# Designing a minibinder for a 4'-phosphopantetheinyl transferase domain

A lone tryptophan, its backbone paired with a binder strand, marked this site on a 4'-phosphopantetheinyl transferase domain-containing protein from the FCB group.

Target sequence: MFSCGGGNMKTGTDTVEVSRFIRSVTRNHGRLRDRLFTPEELVCNPGDRDLAVMFSAKESVAKALGTGFGPFLSWHDIQIFINGSRLKAQLSGPALALAGNCEIHISAAWGENTSFTFALLTERE

Starting 64-residue minibinder: MKYIQKFESEDLTAYQIYDENGNKVAVIIWLIEKGKEMAFLQEADGKTIRRISLEEAEELLAQQ

Predicted structure:
């Protein structure tokens, strides 16, 4: 049984330097961008800062799920959509299974040329 | 030289604390969720995040 509110809170954080991130996703004809983001995430043509925040949020959620990205969890399994300072996660496949009955809360904050994201998993009940 | 980096938005405030060598040694986090304010501490390992009281968070920040 998974308990988000018990003695072991499920959380994750991530910090991204926006300019460095954007240099990375623009190289090689955007191959990294396509690996990180789904067509659905890109349909509204997110700006540089939004892409960095979305990437950071995926990292924070993956950390909170306990796995990070790899053989069992891909970048497309966690979709991030922006609503002001709040971010909405849409999980599929292994990510959805790992989250179980938890509600996912994601917030972003900003400094100079950097973003900070915080993911918090709570029990729905 | 110790350095503190602040991140701020409507519902989230974070202070990342770095030692003299530029290593992140802690992050103090305040979050407002569903009208409730909560505080968290991410420890130097960059992985351990625990909930702390608002008073403890204020005290930790003041010690910096």

Every structure and binding outcome here was predicted computationally, not measured.

Names such as W110, that tryptophan, always denote target residues, while binder residues are given by position. Each variant was made from, and compared with, the working design, meaning the best so far. Changes were carried forward only where stated.

## Variant 1

The changes were D to P at position 11, L to F at position 12 and E to A at position 33. Both acids had formed salt bridges with R86, and the leucine had covered S107 to A109, F116 and F118. Together they were predicted to impair binding severely. No reliable pose emerged, possibly reflecting lost charge pairing and crowding at position 12.

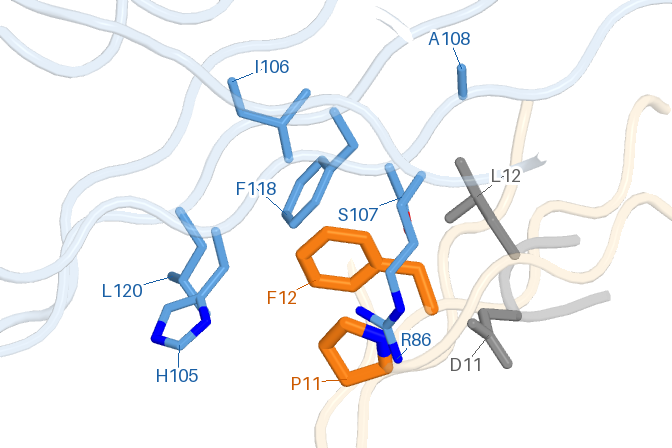
Changes at positions 12 (L to F) and 11 (D to P) near R86 and F118, with old side chains gray, new ones orange and target residues blue. Here and below, any dashes link polar atoms that lie close in one sampled model; some don't hold up in repeat predictions, and the text doesn't count them.

## Variant 2

V to T at position 27, E to I at position 33 and M to L at position 38 altered strands 3 and 4. Valine had touched F116, glutamate had engaged R86 and H105, and methionine had grazed L120. The modelled interaction got stronger, and this became the working design. Threonine kept F116, isoleucine lay against H105, leucine found no lasting partner, and aspartate 11 gained a hydrogen bond to S107. Nonpolar packing may suit H105, though no change was isolated.

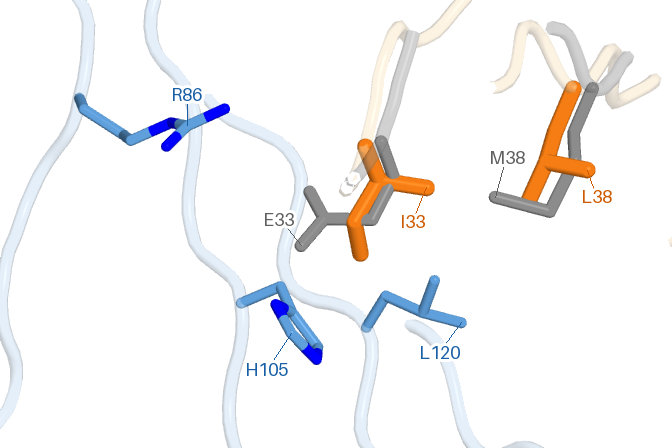
Positions 33 (E to I) and 38 (M to L), with R86, H105 and L120.

## Variant 3

This variant combined S to Y at position 9, L to M at position 38 and F to Y at position 40. Serine had hydrogen-bonded to the A108 backbone, leucine had lacked steady contact, and phenylalanine had covered M9, T11, F118 and L120. It scored far below the working design. Methionine only brushed L120, while tyrosine 9 lost the backbone bond and tyrosine 40 lost M9, either plausibly costly.

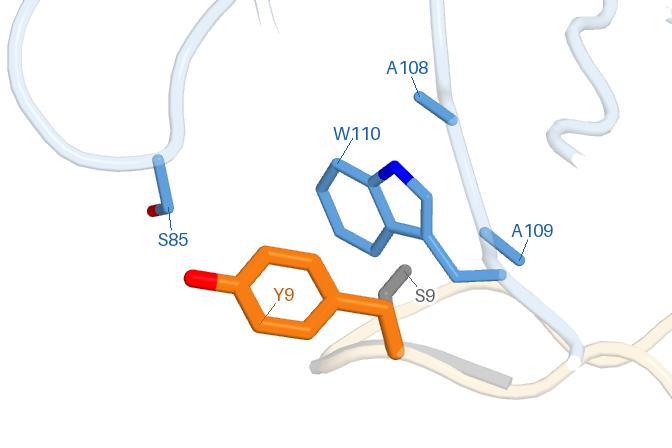
S to Y at position 9, beside A108 and W110.

## Variant 4

L to S at position 12 and A to L at position 14 replaced two neighbors of F116, while I to T at position 49 replaced a contact with T11 and G12. The set was predicted to be deleterious. In a shifted pose, serine hydrogen-bonded to S107, threonine met F118 and leucine 14 took over much of the old leucine's patch, apparently without compensating.

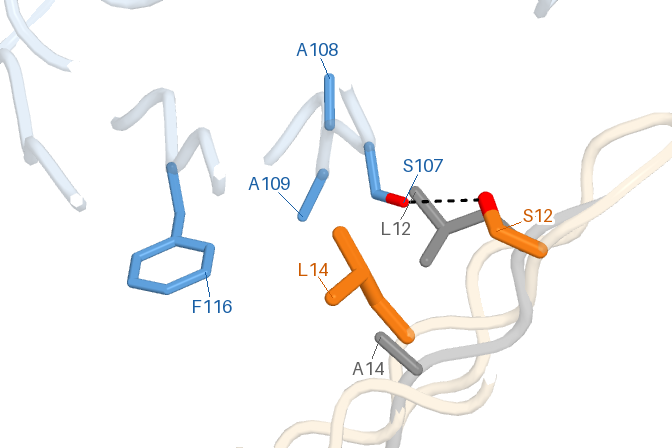
Positions 12 (L to S) and 14 (A to L) near S107 and F116, the old binder overlaid on the new pose.

## Variant 5

Next came Q to F at position 16, F to M at position 40 and I to H at position 49. Glutamine had hydrogen-bonded to T15, and the other two had flanked T11. The modelled interaction got much weaker. Phenylalanine 16 reached F116 and histidine bonded to T11, but losing the T15 bond and position 40's packing against T11 and L120 probably mattered more.

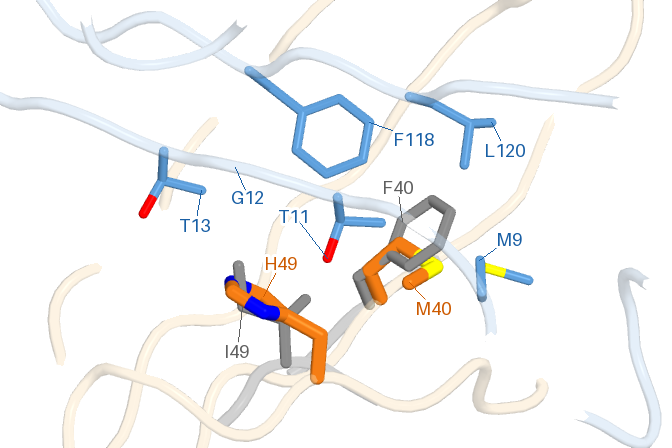
Positions 40 (F to M) and 49 (I to H), with M9, T11 and F118.

## Variant 6

L to A at position 12, I to H at position 29 and I to R at position 33 replaced two aliphatic groups on F116 and F118 and one on H105. A large impairment of binding was predicted. The binder shifted, and although arginine paired with E103, positions 12 and 29 both left F116. A peripheral salt bridge seemingly could not replace central packing.

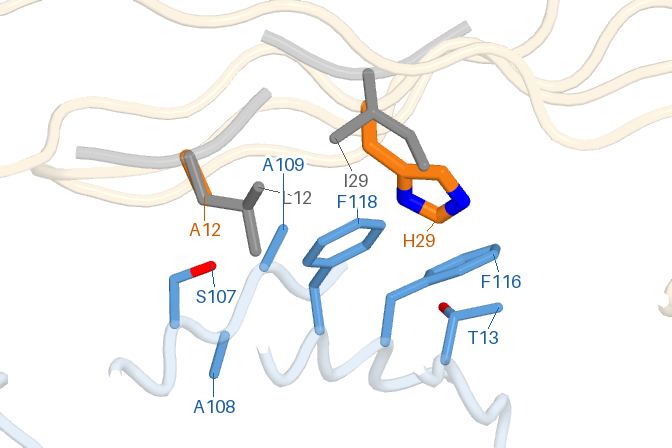
Positions 12 (L to A) and 29 (I to H), facing F116 and F118.

## Variant 7

Q to R at position 5, D to N at position 11 and I to N at position 33 altered the partners of T114, of R86 and S107, and of H105, respectively. The combination was predicted to be neutral. Arginine only skimmed T114 and the R86 salt bridge disappeared, but the asparagines hydrogen-bonded to S107 and H105, perhaps balancing the losses.

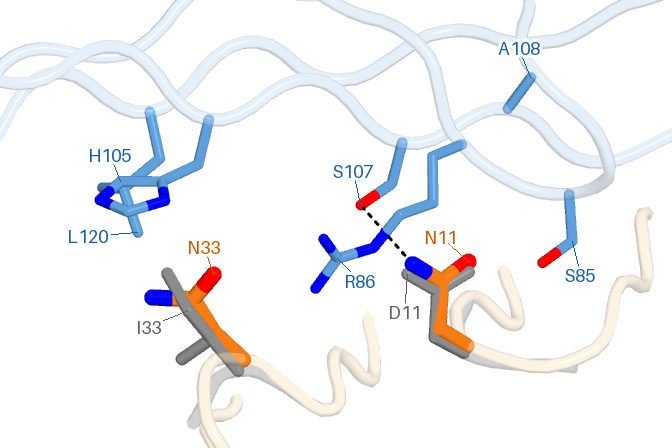
Positions 11 (D to N) and 33 (I to N), with R86, H105 and S107.

## Variant 8

E to V at position 10 altered a loop residue grazing S85, while A to S at position 14 and L to G at position 31 altered contacts with F116 and F118. The variant scored below the working design. Valine and serine kept their predecessors' neighbors, but glycine lost F118. Lacking a side chain, it may also have destabilized strand 3.

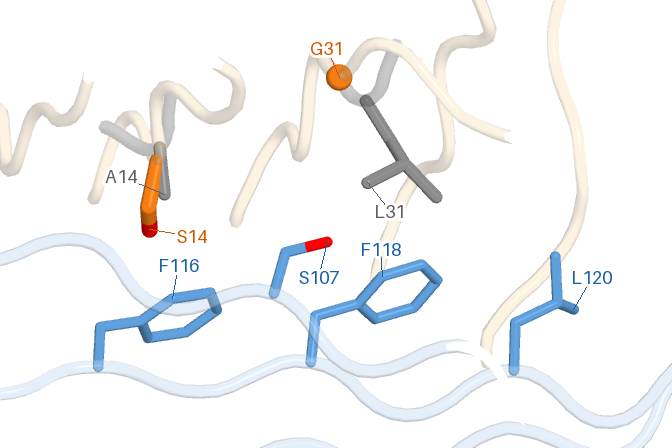
Positions 14 (A to S) and 31 (L to G), opposite F116 and F118.

## Variant 9

K to N at position 2 accompanied L to F at position 31 and Q to E at position 42. Lysine had made no stable contact, leucine had touched only F118, and glutamine had hydrogen-bonded to T13. These changes were predicted to improve binding, and all entered the working design. The new ring spanned H105, S107, F118 and L120, glutamate added packing to its T13 bond, and asparagine stayed off the target. Broader aromatic coverage was a likely, though unisolated, cause.

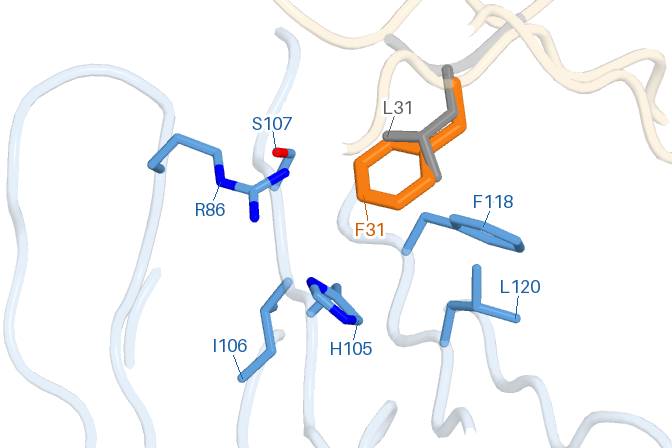
L to F at position 31, among H105, S107, F118 and L120.

## Variant 10

The changes were E to L at position 10, near S85; L to F at position 12, over F116 and F118; and F to V at position 40, spanning M9, T11, F118 and L120. They were predicted to be strongly deleterious. Positions 10 and 12 kept their neighbors, but valine reached only M9, suggesting it was too short.

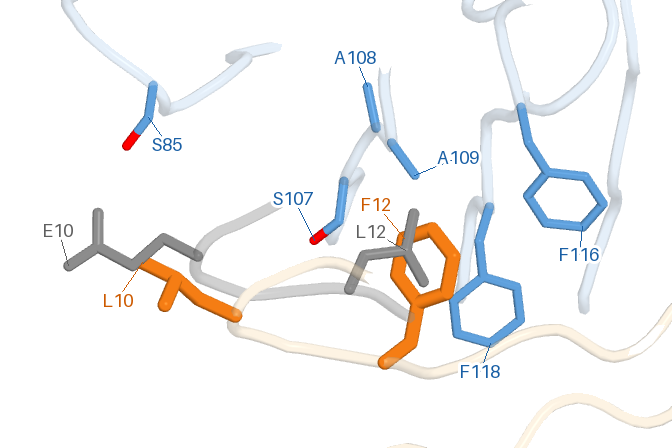
Positions 12 (L to F) and 10 (E to L), with S85, F116 and F118.

## Variant 11

S to P at position 9, D to E at position 11 and A to I at position 14 replaced partners of A108, R86 and F116, respectively. The modelled interaction weakened greatly. The binder moved, leaving proline disengaged, glutamate grazing S107 and isoleucine grazing A109. Proline cannot donate hydrogen bonds and probably distorted strand 1.

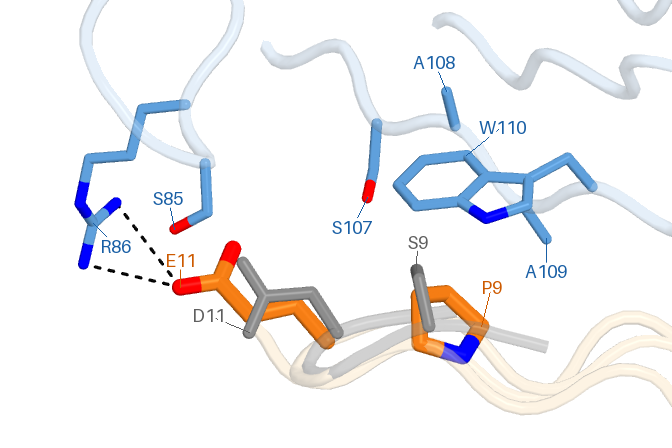
Positions 9 (S to P) and 11 (D to E), near R86 and A108.

## Variant 12

K to E at position 6 and F to H at position 7 joined F to E at position 40. Lysine had skimmed W110 and G111, phenylalanine 7 had nestled among T15, A109 to G111 and T114 to F116, and phenylalanine 40 had covered the M9 patch. This scored far below the working design. No dependable placement was found, plausibly because two hydrophobic anchors had turned polar.

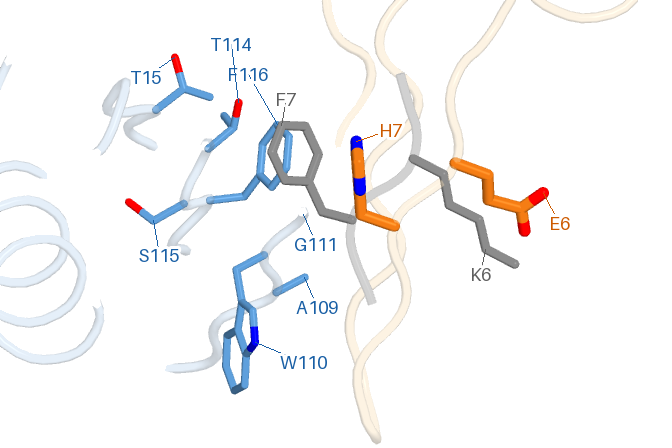
Positions 7 (F to H) and 6 (K to E), around W110 and F116.

## Variant 13

This variant carried A to M at position 14, on F116; F to V at position 31, across H105, S107, F118 and L120; and K to E at position 34, paired with E103. Binding was predicted to be impaired. Methionine kept F116, but valine retained only F118 and glutamate sat near E103. Lost packing and charge repulsion could both have contributed.

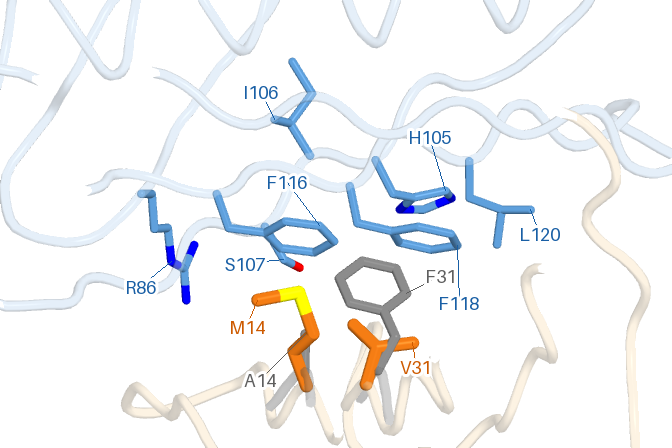
Positions 31 (F to V) and 14 (A to M), with H105, F116 and F118.

## Variant 14

E to W at position 8 and S to K at position 9 altered residues bonded to the W110 and A108 backbones, and L to V at position 38 altered one now touching M9. The modelled interaction got weaker. Both bonds survived and lysine added others to S85 and S107, while valine lost M9. The contacts did not clearly explain the result.

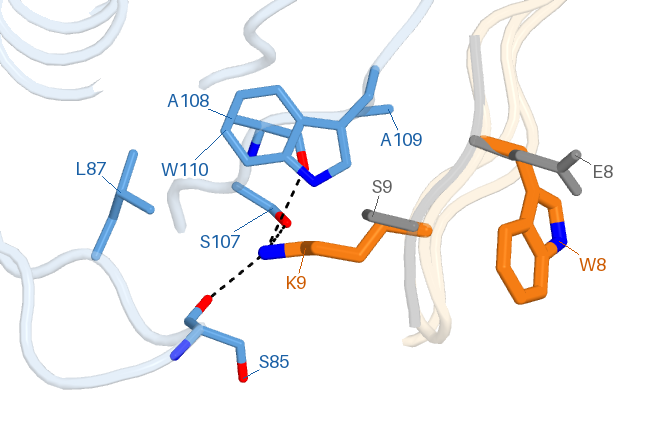
Positions 9 (S to K) and 8 (E to W), beside S85, A108 and W110.

## Variant 15

I to F at position 29, L to K at position 38 and E to Q at position 42 altered contacts with F116 and F118, with M9, and with T13, respectively. The predicted effect was strongly deleterious. Phenylalanine added T13, lysine left M9, and glutamine kept only its hydrogen bond. Position 7 lost T15 and S115, so the extra bulk may have disturbed the fit.

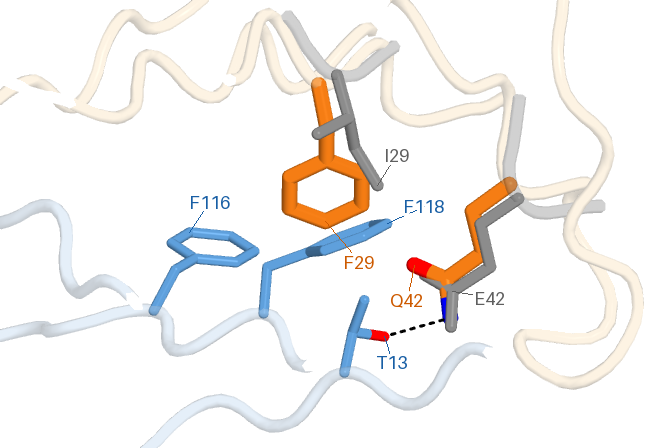
Positions 29 (I to F) and 42 (E to Q), with T13, F116 and F118.

## Variant 16

F to I at position 7, A to R at position 14 and I to L at position 29 replaced three residues around F116. The result scored far below the working design. Arginine and leucine kept the old contacts, but isoleucine reached only A109, and position 8 lost its backbone bond to W110. The ring may have helped hold strand 1 in place.

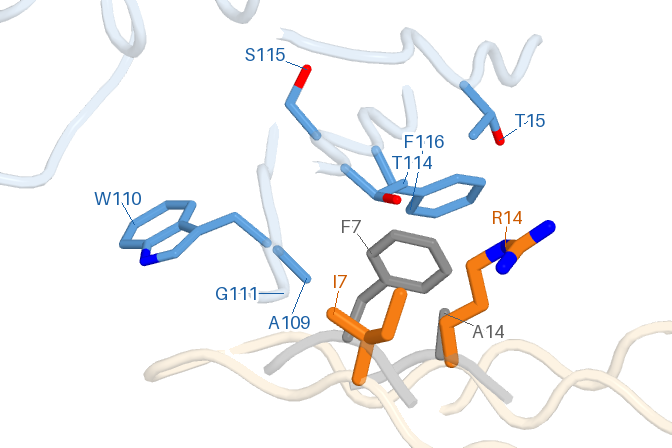
Positions 7 (F to I) and 14 (A to R), near A109, W110 and F116.

## Variant 17

E to D at position 8, K to R at position 34 and R to P at position 51 involved the W110 backbone bond, the E103 salt bridge and a glancing M9 contact. The modelled interaction stayed about as strong. Aspartate kept the bond, arginine paired with both E103 and E125, and proline made no steady contact. Preserving backbone pairing and charge probably sufficed.

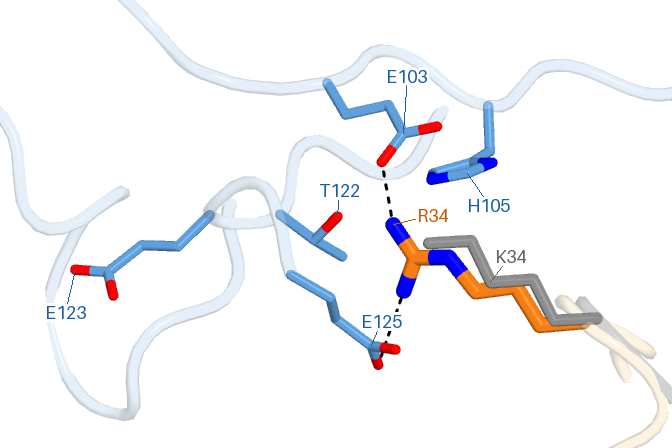
K to R at position 34, with E103 and E125.

## Variant 18

S to F at position 9, L to W at position 12 and F to S at position 31 replaced the A108 hydrogen-bond donor and two residues contacting S107 and F118. They were predicted to impair binding greatly. No convincing complex formed, perhaps because two bulky rings crowded the interface while a useful one vanished.

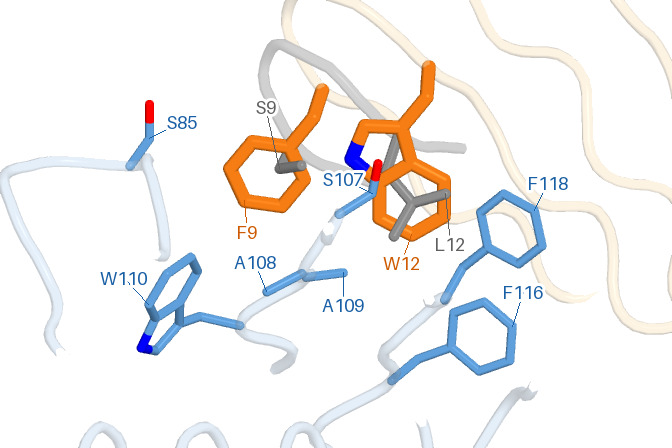
Positions 12 (L to W) and 9 (S to F), with A108, W110 and F118.

## Variant 19

F to I at position 7 and S to H at position 9 altered neighbors of A109 and W110, and I to V at position 49 shortened a residue lying along T11 to T13. The modelled interaction became far weaker. Isoleucine missed F116, histidine lacked the A108 bond and valine kept only T11. The W110 backbone bond was lost again, suggesting a loosened strand 1.

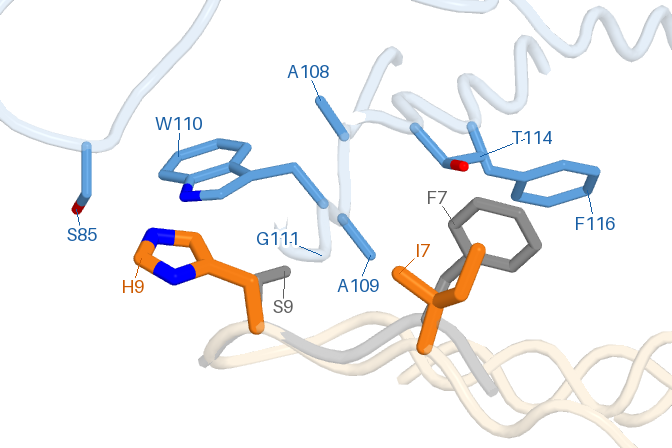
Positions 7 (F to I) and 9 (S to H), near A108, W110 and F116.

## The resulting design

Variant 9, which included the changes of variant 2, was the best overall and scored above the start, with a confidently predicted interface.

Final sequence: MNYIQKFESEDLTAYQIYDENGNKVATIIWFIIKGKELAFLEEADGKTIRRISLEEAEELLAQQ

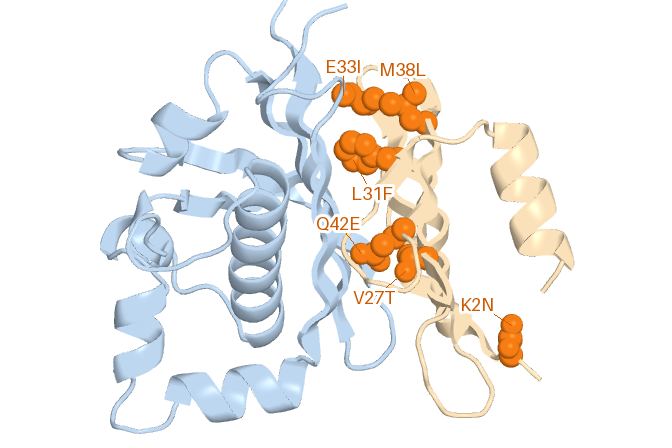
The final complex, target pale blue and binder pale orange, with side chains differing from the start as orange spheres.

## What the target favored

Because changes came in threes, preferences for single positions remained inferences. The predictions favored a hydrophobic sheet over F116, F118 and L120, with phenylalanines at positions 7, 31 and 40, leucine at 12, isoleucine at 29 and a small alanine at 14. Around it, they favored backbone pairing from position 8 to W110, serine at 9 for A108, hydrogen-bonding residues at 16 and 42 for T15 and T13, isoleucine at 49, and a positive charge at 34 facing E103. Positions 5, 11, 33 and 51 appeared more tolerant.

The predictions disfavored shrinking the three phenylalanines or making them polar, bulk or proline at position 9, rings at 12 or 29, small residues at 12, and an acid beside E103.